# Reading a nanobody interface on a family 24 glycoside hydrolase

A phenylalanine on one of the target's helices sits at the heart of this site, touched by all three of the nanobody's binding loops (CDRs). The target is a Glycoside Hydrolase Family 24 protein from Gigasporaceae. All structures and outcomes here are computed predictions, plausible but untested by experiment.

Target sequence: MEPMSSDDALNKFRSKLQTYEQHVRYYVKKSLNNDQFDALVSFAYNVGEEGIKNLANVINTNGFSEVRSKMAEYNKITDKNGAKVISNGLANRRTFEADMFESKITTCPGVSKNCNGGCKK

Starting nanobody: QVQLVESGGGLVQAGGSLRLSCTASGRTFIAYYRAWFRQAPGKEREFLATVSPDGSLTYYMDSVKGRFTISRDKGKNTVYLQMDSLKPEDTAVYYCTAWRISPFGKQYWGQGTQVTVSS

Numbering is sequential along each chain, with no antibody scheme, making that phenylalanine Phe13. Each round modifies the parent sequence, meaning the best design so far.

## Round 1: Leu57Ile

Binder Leu57, in CDR2, rests against target Phe13 and Tyr45. The Leu57Ile variant is predicted to bind better and becomes the parent sequence. Isoleucine keeps both partners, while binder Ser56 now also leans on target Arg93. Branching nearer the backbone may settle this stretch of loop.

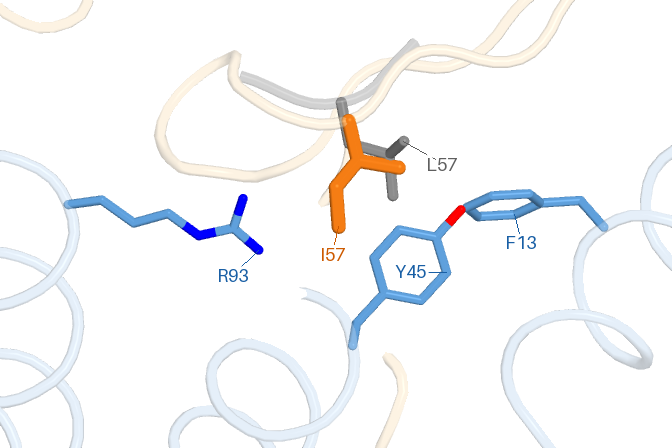
Leu57Ile, with the old side chain gray, the new one orange, and target Phe13, Tyr45 and Arg93 blue. Throughout, dashed lines are the polar contacts of just the one model drawn; the discussion ignores those that don't recur across predictions.

## Round 2: Ser56Asn/Ser102Phe

Binder Ser56 hydrogen-bonds to target Arg93. Ser102, in CDR3, touches target Asn34 and bonds to Asp38 through both backbone and side chain. With Ser56Asn/Ser102Phe, the binder is predicted to hold far less firmly, so the parent stays. Both side-chain bonds disappear, which may outweigh a new salt bridge from binder Asp54 to Arg93. Asp54 also approaches the like-charged target Glu97.

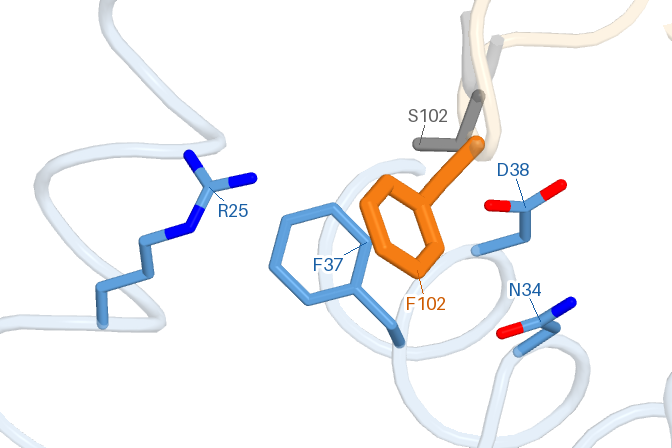
Ser102Phe beside target Asn34, Phe37 and Asp38.

## Round 3: Ser56Gln/Ser102Ile

The same serines, partners of target Arg93 and Asp38, change again. The predicted outcome is much looser binding, and the pair is dropped. Gln56 preserves the Arg93 bond, but the pose shifts and Ile102 leaves Asp38, lying against target Asn34 and Phe37. That casts suspicion on position 102, though a paired change cannot prove it.

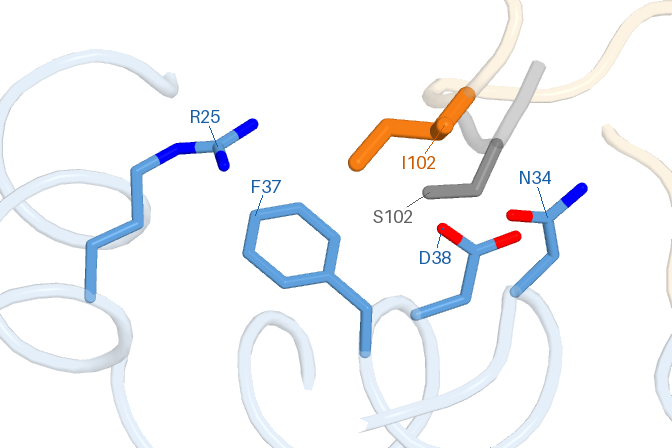
Ser102Ile near target Arg25, Asn34, Phe37 and Asp38.

## Round 4: Ile101Leu

Ile101, in CDR3, nestles among target Leu17, Glu21, Phe37, Asp38 and Val41. Built from the parent sequence, Ile101Leu is modelled as neither stronger nor weaker and is not kept. Leucine retains only Asp38 and Val41, but binder Phe29 and Tyr32 now reach target Pro109, perhaps compensating.

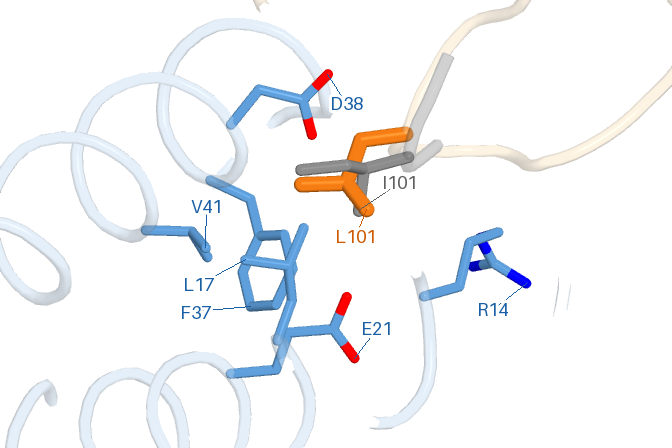
Ile101Leu among target Leu17, Glu21, Phe37, Asp38 and Val41.

## Round 5: Ser102Ile

Binder Ser102, bonded to target Asp38, now changes alone. The Ser102Ile variant is predicted to bind far worse and is discarded. Isoleucine touches target Phe37 but loses the Asp38 bonds and the Asn34 contact. This substitution is enough for a large loss, probably because a bulky hydrocarbon suits this polar spot poorly.

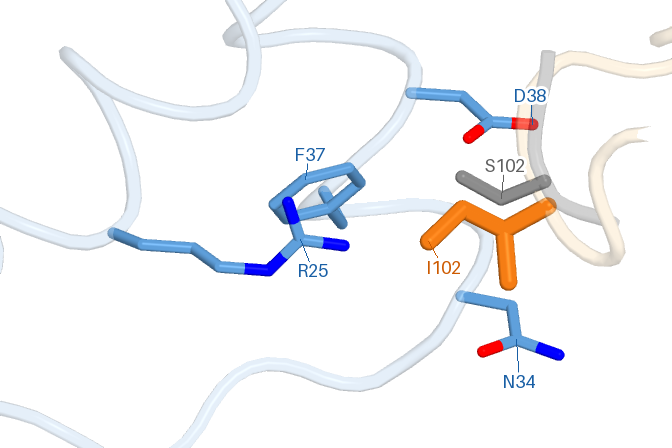
Ser102Ile with target Asn34, Phe37 and Asp38.

## Round 6: Phe104Ile

Phe104, in CDR3, lies against target Arg14. With Phe104Ile, the binder is expected to hold about as firmly, and the parent stands. Isoleucine only grazes the arginine, suggesting that the ring's contact contributes little.

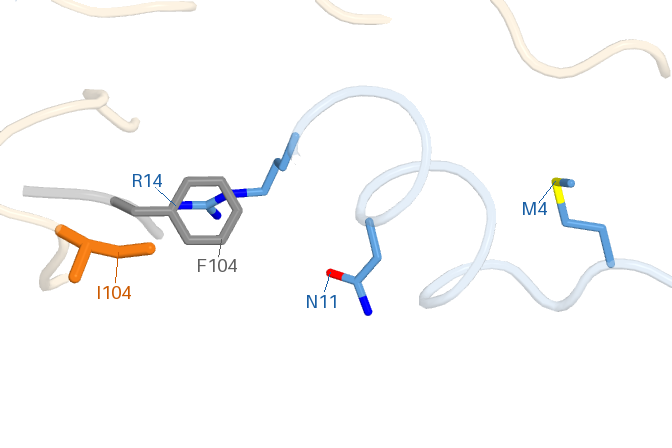
Phe104Ile near target Met4, Asn11 and Arg14.

## Round 7: Ile101His

Histidine replaces binder Ile101 in the largely hydrophobic patch around target Leu17, Phe37 and Val41. The computed outcome is looser binding, so isoleucine stays. His101 loses Leu17, and neighboring Ser102 loses its backbone bond to target Asp38. Leucine also gave up Leu17 without penalty, so the polar ring or the disturbed neighbor is the likelier cause.

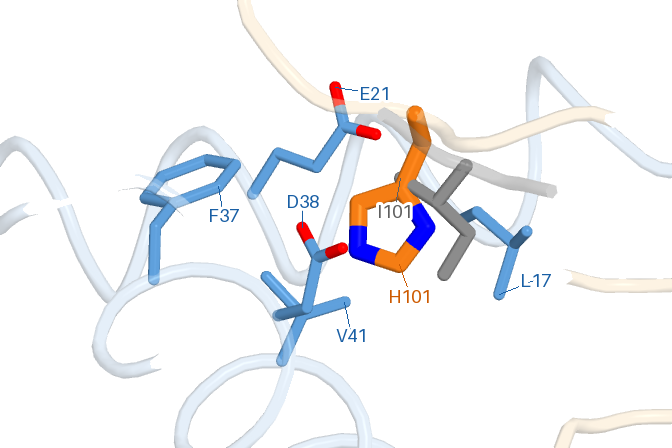
Ile101His among target Leu17, Glu21, Phe37, Asp38 and Val41.

## Round 8: Pro53Lys

Pro53, in CDR2, sits against target Phe96 and Met100. Made from the parent sequence, Pro53Lys is predicted to be much the weaker binder and is dropped. No reliable pose emerges, so its contacts are unknown. Plausibly, a long, charged chain cannot replace a compact, rigid ring on this nonpolar surface.

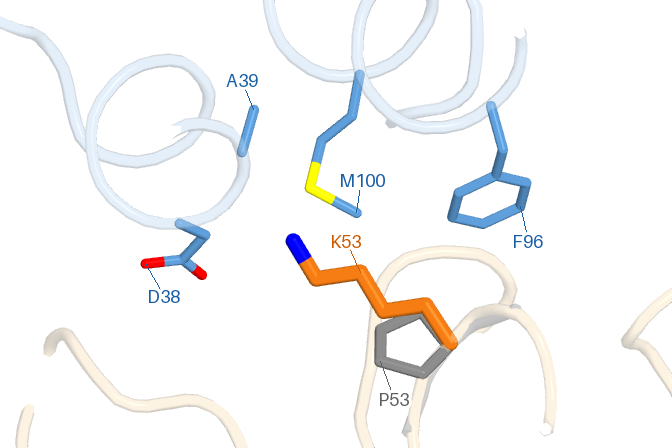
Pro53Lys laid onto the parent's pose, with target Asp38, Ala39, Phe96 and Met100.

## Round 9: Ala31Asn

Ala31, in CDR1, only brushes target Met100, Ile105 and Thr106. The Ala31Asn variant is predicted to bind worse and is set aside. Asparagine hydrogen-bonds to target Asp35 and presses on Met100 and Ile105, yet binder Ser102 switches its side-chain bond from target Asp38 to Asn34. These mixed changes do not clearly explain the loss.

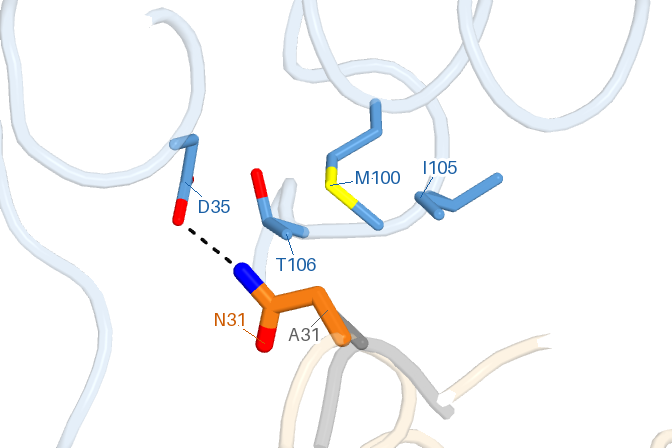
Ala31Asn beside target Asp35, Met100, Ile105 and Thr106.

## Round 10: Pro103Leu

Pro103, in CDR3, makes glancing contact with target Asn34. With Pro103Leu, the modelled grip is about as firm, and the parent is unchanged. Leucine is equally peripheral, so its extra bulk apparently finds nothing to engage.

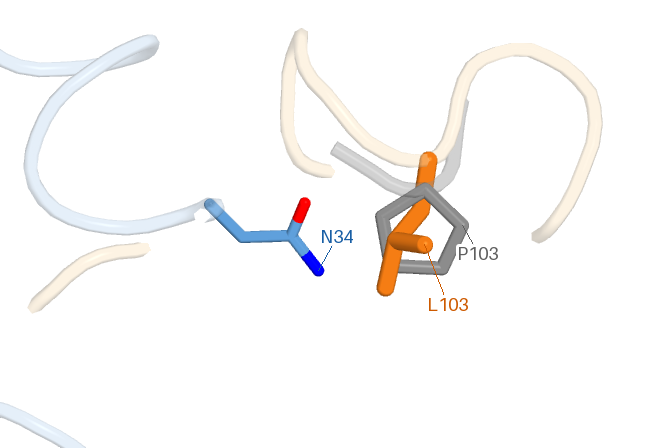
Pro103Leu next to target Asn34.

## Round 11: Arg100His/Lys106Tyr

In CDR3, Arg100 forms salt bridges with target Asp35 and Asp38, while Lys106 has no consistent partner. The prediction is far looser binding, and neither substitution is kept. The variant cannot be placed reliably on the target. Histidine is shorter than arginine and mostly neutral, so lost charge pairing is a reasonable guess, although neither change is tested alone.

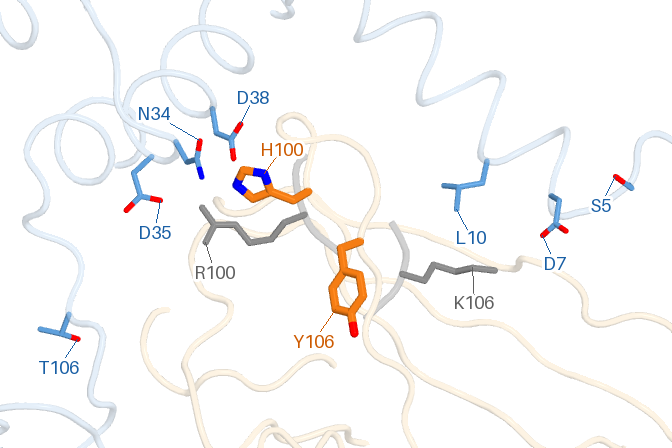
Arg100His/Lys106Tyr with target residues including Leu10, Asn34, Asp35 and Asp38.

## Round 12: Ser102Asn

An amide replaces the hydroxyl through which binder Ser102 bonds to target Asp38. Derived from the parent sequence, Ser102Asn is the weaker predicted binder, so serine remains. Asparagine bonds to target Asn34 and touches target Phe37, which binder Ile101 loses, and the Asp38 bonds vanish. Polarity may explain the milder penalty than isoleucine's, but size still seems to matter.

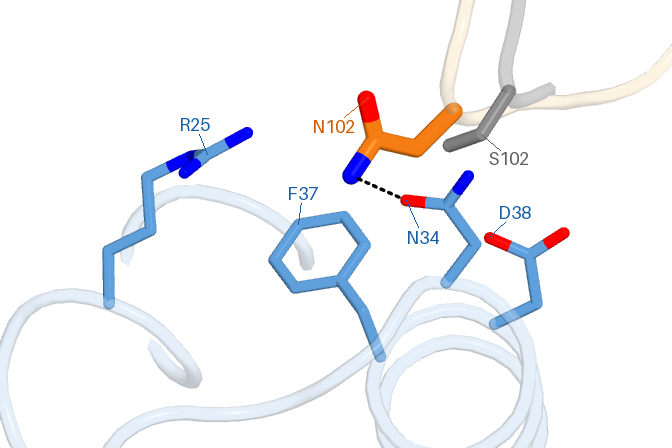
Ser102Asn beside target Asn34, Phe37 and Asp38.

## Round 13: Tyr33Leu

Tyr33, in CDR1, meets the central target Phe13. The Tyr33Leu variant is predicted to bind far worse and is rejected. There is no dependable pose to inspect, but hydrophobicity alone seems insufficient here, and a flat aromatic ring may be needed.

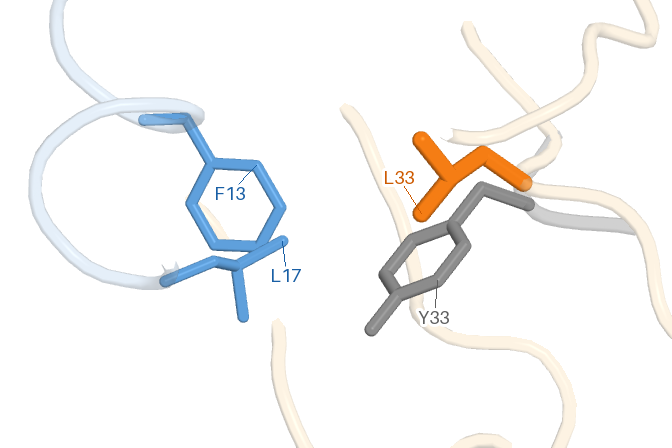
Tyr33Leu laid onto the parent's pose, with target Phe13 and Leu17.

## Round 14: Ile30Leu/Ala31Lys

In CDR1, Ile30 contacts target Phe96 and Ile105, while Ala31 skims Met100, Ile105 and Thr106. With Ile30Leu/Ala31Lys, the binder is predicted to hold more firmly, and both substitutions join the parent sequence.

Lys31 forms a salt bridge with target Asp35 and lies along Met100, Ile105 and Thr107, whereas Leu30 makes only faint contacts. Lysine offers a long nonpolar stem and a positive tip, both of which asparagine lacks. That could explain the gain, but the credit belongs to the pair.

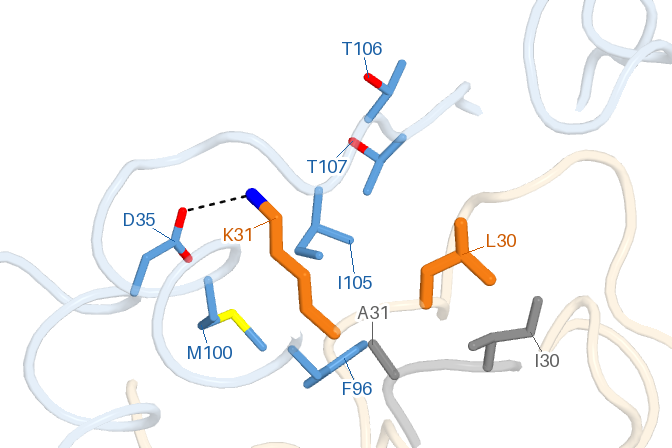
Ile30Leu/Ala31Lys with target Asp35, Phe96, Met100, Ile105, Thr106 and Thr107.

## Round 15: Tyr33Pro/Tyr59Phe

Tyr33 in CDR1 and Tyr59 in CDR2 both touch target Phe13. The computed result is much looser binding, leaving the parent in place. No trustworthy pose is found. Proline removes the ring at position 33, as leucine did, and also constrains the backbone. It is the likelier cause, though Tyr59Phe cannot be judged separately.

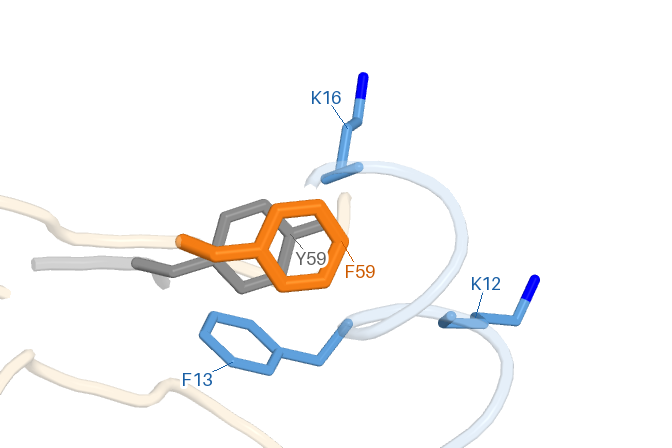
Tyr59Phe near target Lys12, Phe13 and Lys16.

## Round 16: Tyr33Phe

Binder Tyr33, against target Phe13, loses just its hydroxyl. Built from the parent sequence, Tyr33Phe is predicted to be the stronger binder and is kept. The ring still meets Phe13. Elsewhere, binder Arg27 bonds to the backbone of target Thr107, binder Lys31 contacts target Thr106, and binder Ser102 bonds to target Asn34. A less polar ring may let the loops settle differently, although the local contact does not explain the gain.

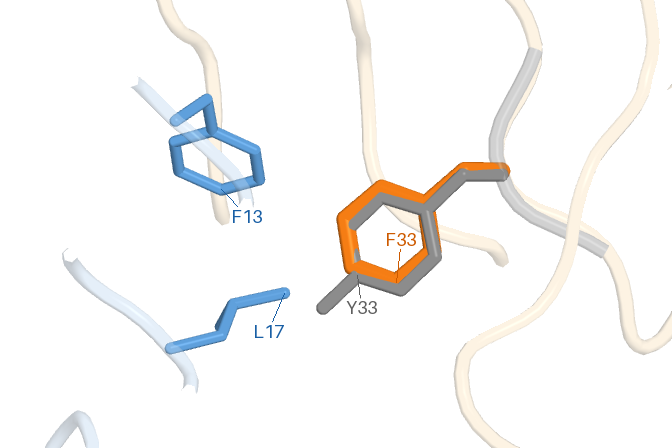
Tyr33Phe beside target Phe13 and Leu17.

## The resulting design

The best design is Ile30Leu/Ala31Lys/Tyr33Phe/Leu57Ile. It has a confidently modelled interface and is predicted to bind far better than the starting nanobody.

Final sequence: QVQLVESGGGLVQAGGSLRLSCTASGRTFLKYFRAWFRQAPGKEREFLATVSPDGSITYYMDSVKGRFTISRDKGKNTVYLQMDSLKPEDTAVYYCTAWRISPFGKQYWGQGTQVTVSS

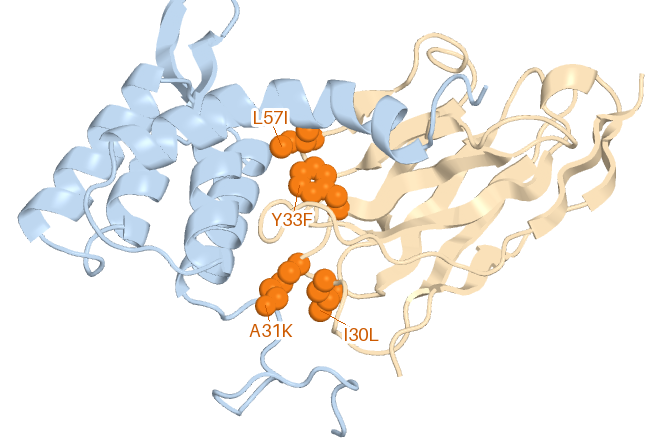
The final complex, with the target pale blue, the binder pale orange and the substituted side chains as orange spheres.

## What this target wants

Around target Phe13, the predictions favor well-shaped hydrophobic side chains: an aromatic ring at binder position 33, preferably phenylalanine, and isoleucine over leucine at 57. Binder Tyr59 and Trp99 also line this patch, though neither is probed alone. Nearby, compact Pro53 suits target Phe96 and Met100, and binder position 101 accepts isoleucine or leucine.

Facing target Asp35 and Asp38, the predictions favor long, positive side chains, namely Arg100 and Lys31, the latter introduced together with Leu30. At binder position 102, serine outperforms every replacement tried. In the final design it keeps its backbone bond to Asp38 while its side chain bonds to target Asn34, so being small and polar may matter more than any one hydroxyl partner.

Binder positions 103 and 104 look tolerant. The predictions argue against bulk at 102, histidine at 101, lysine at 53, asparagine at 31 and losing the ring at 33, and probably against removing the charge at 100.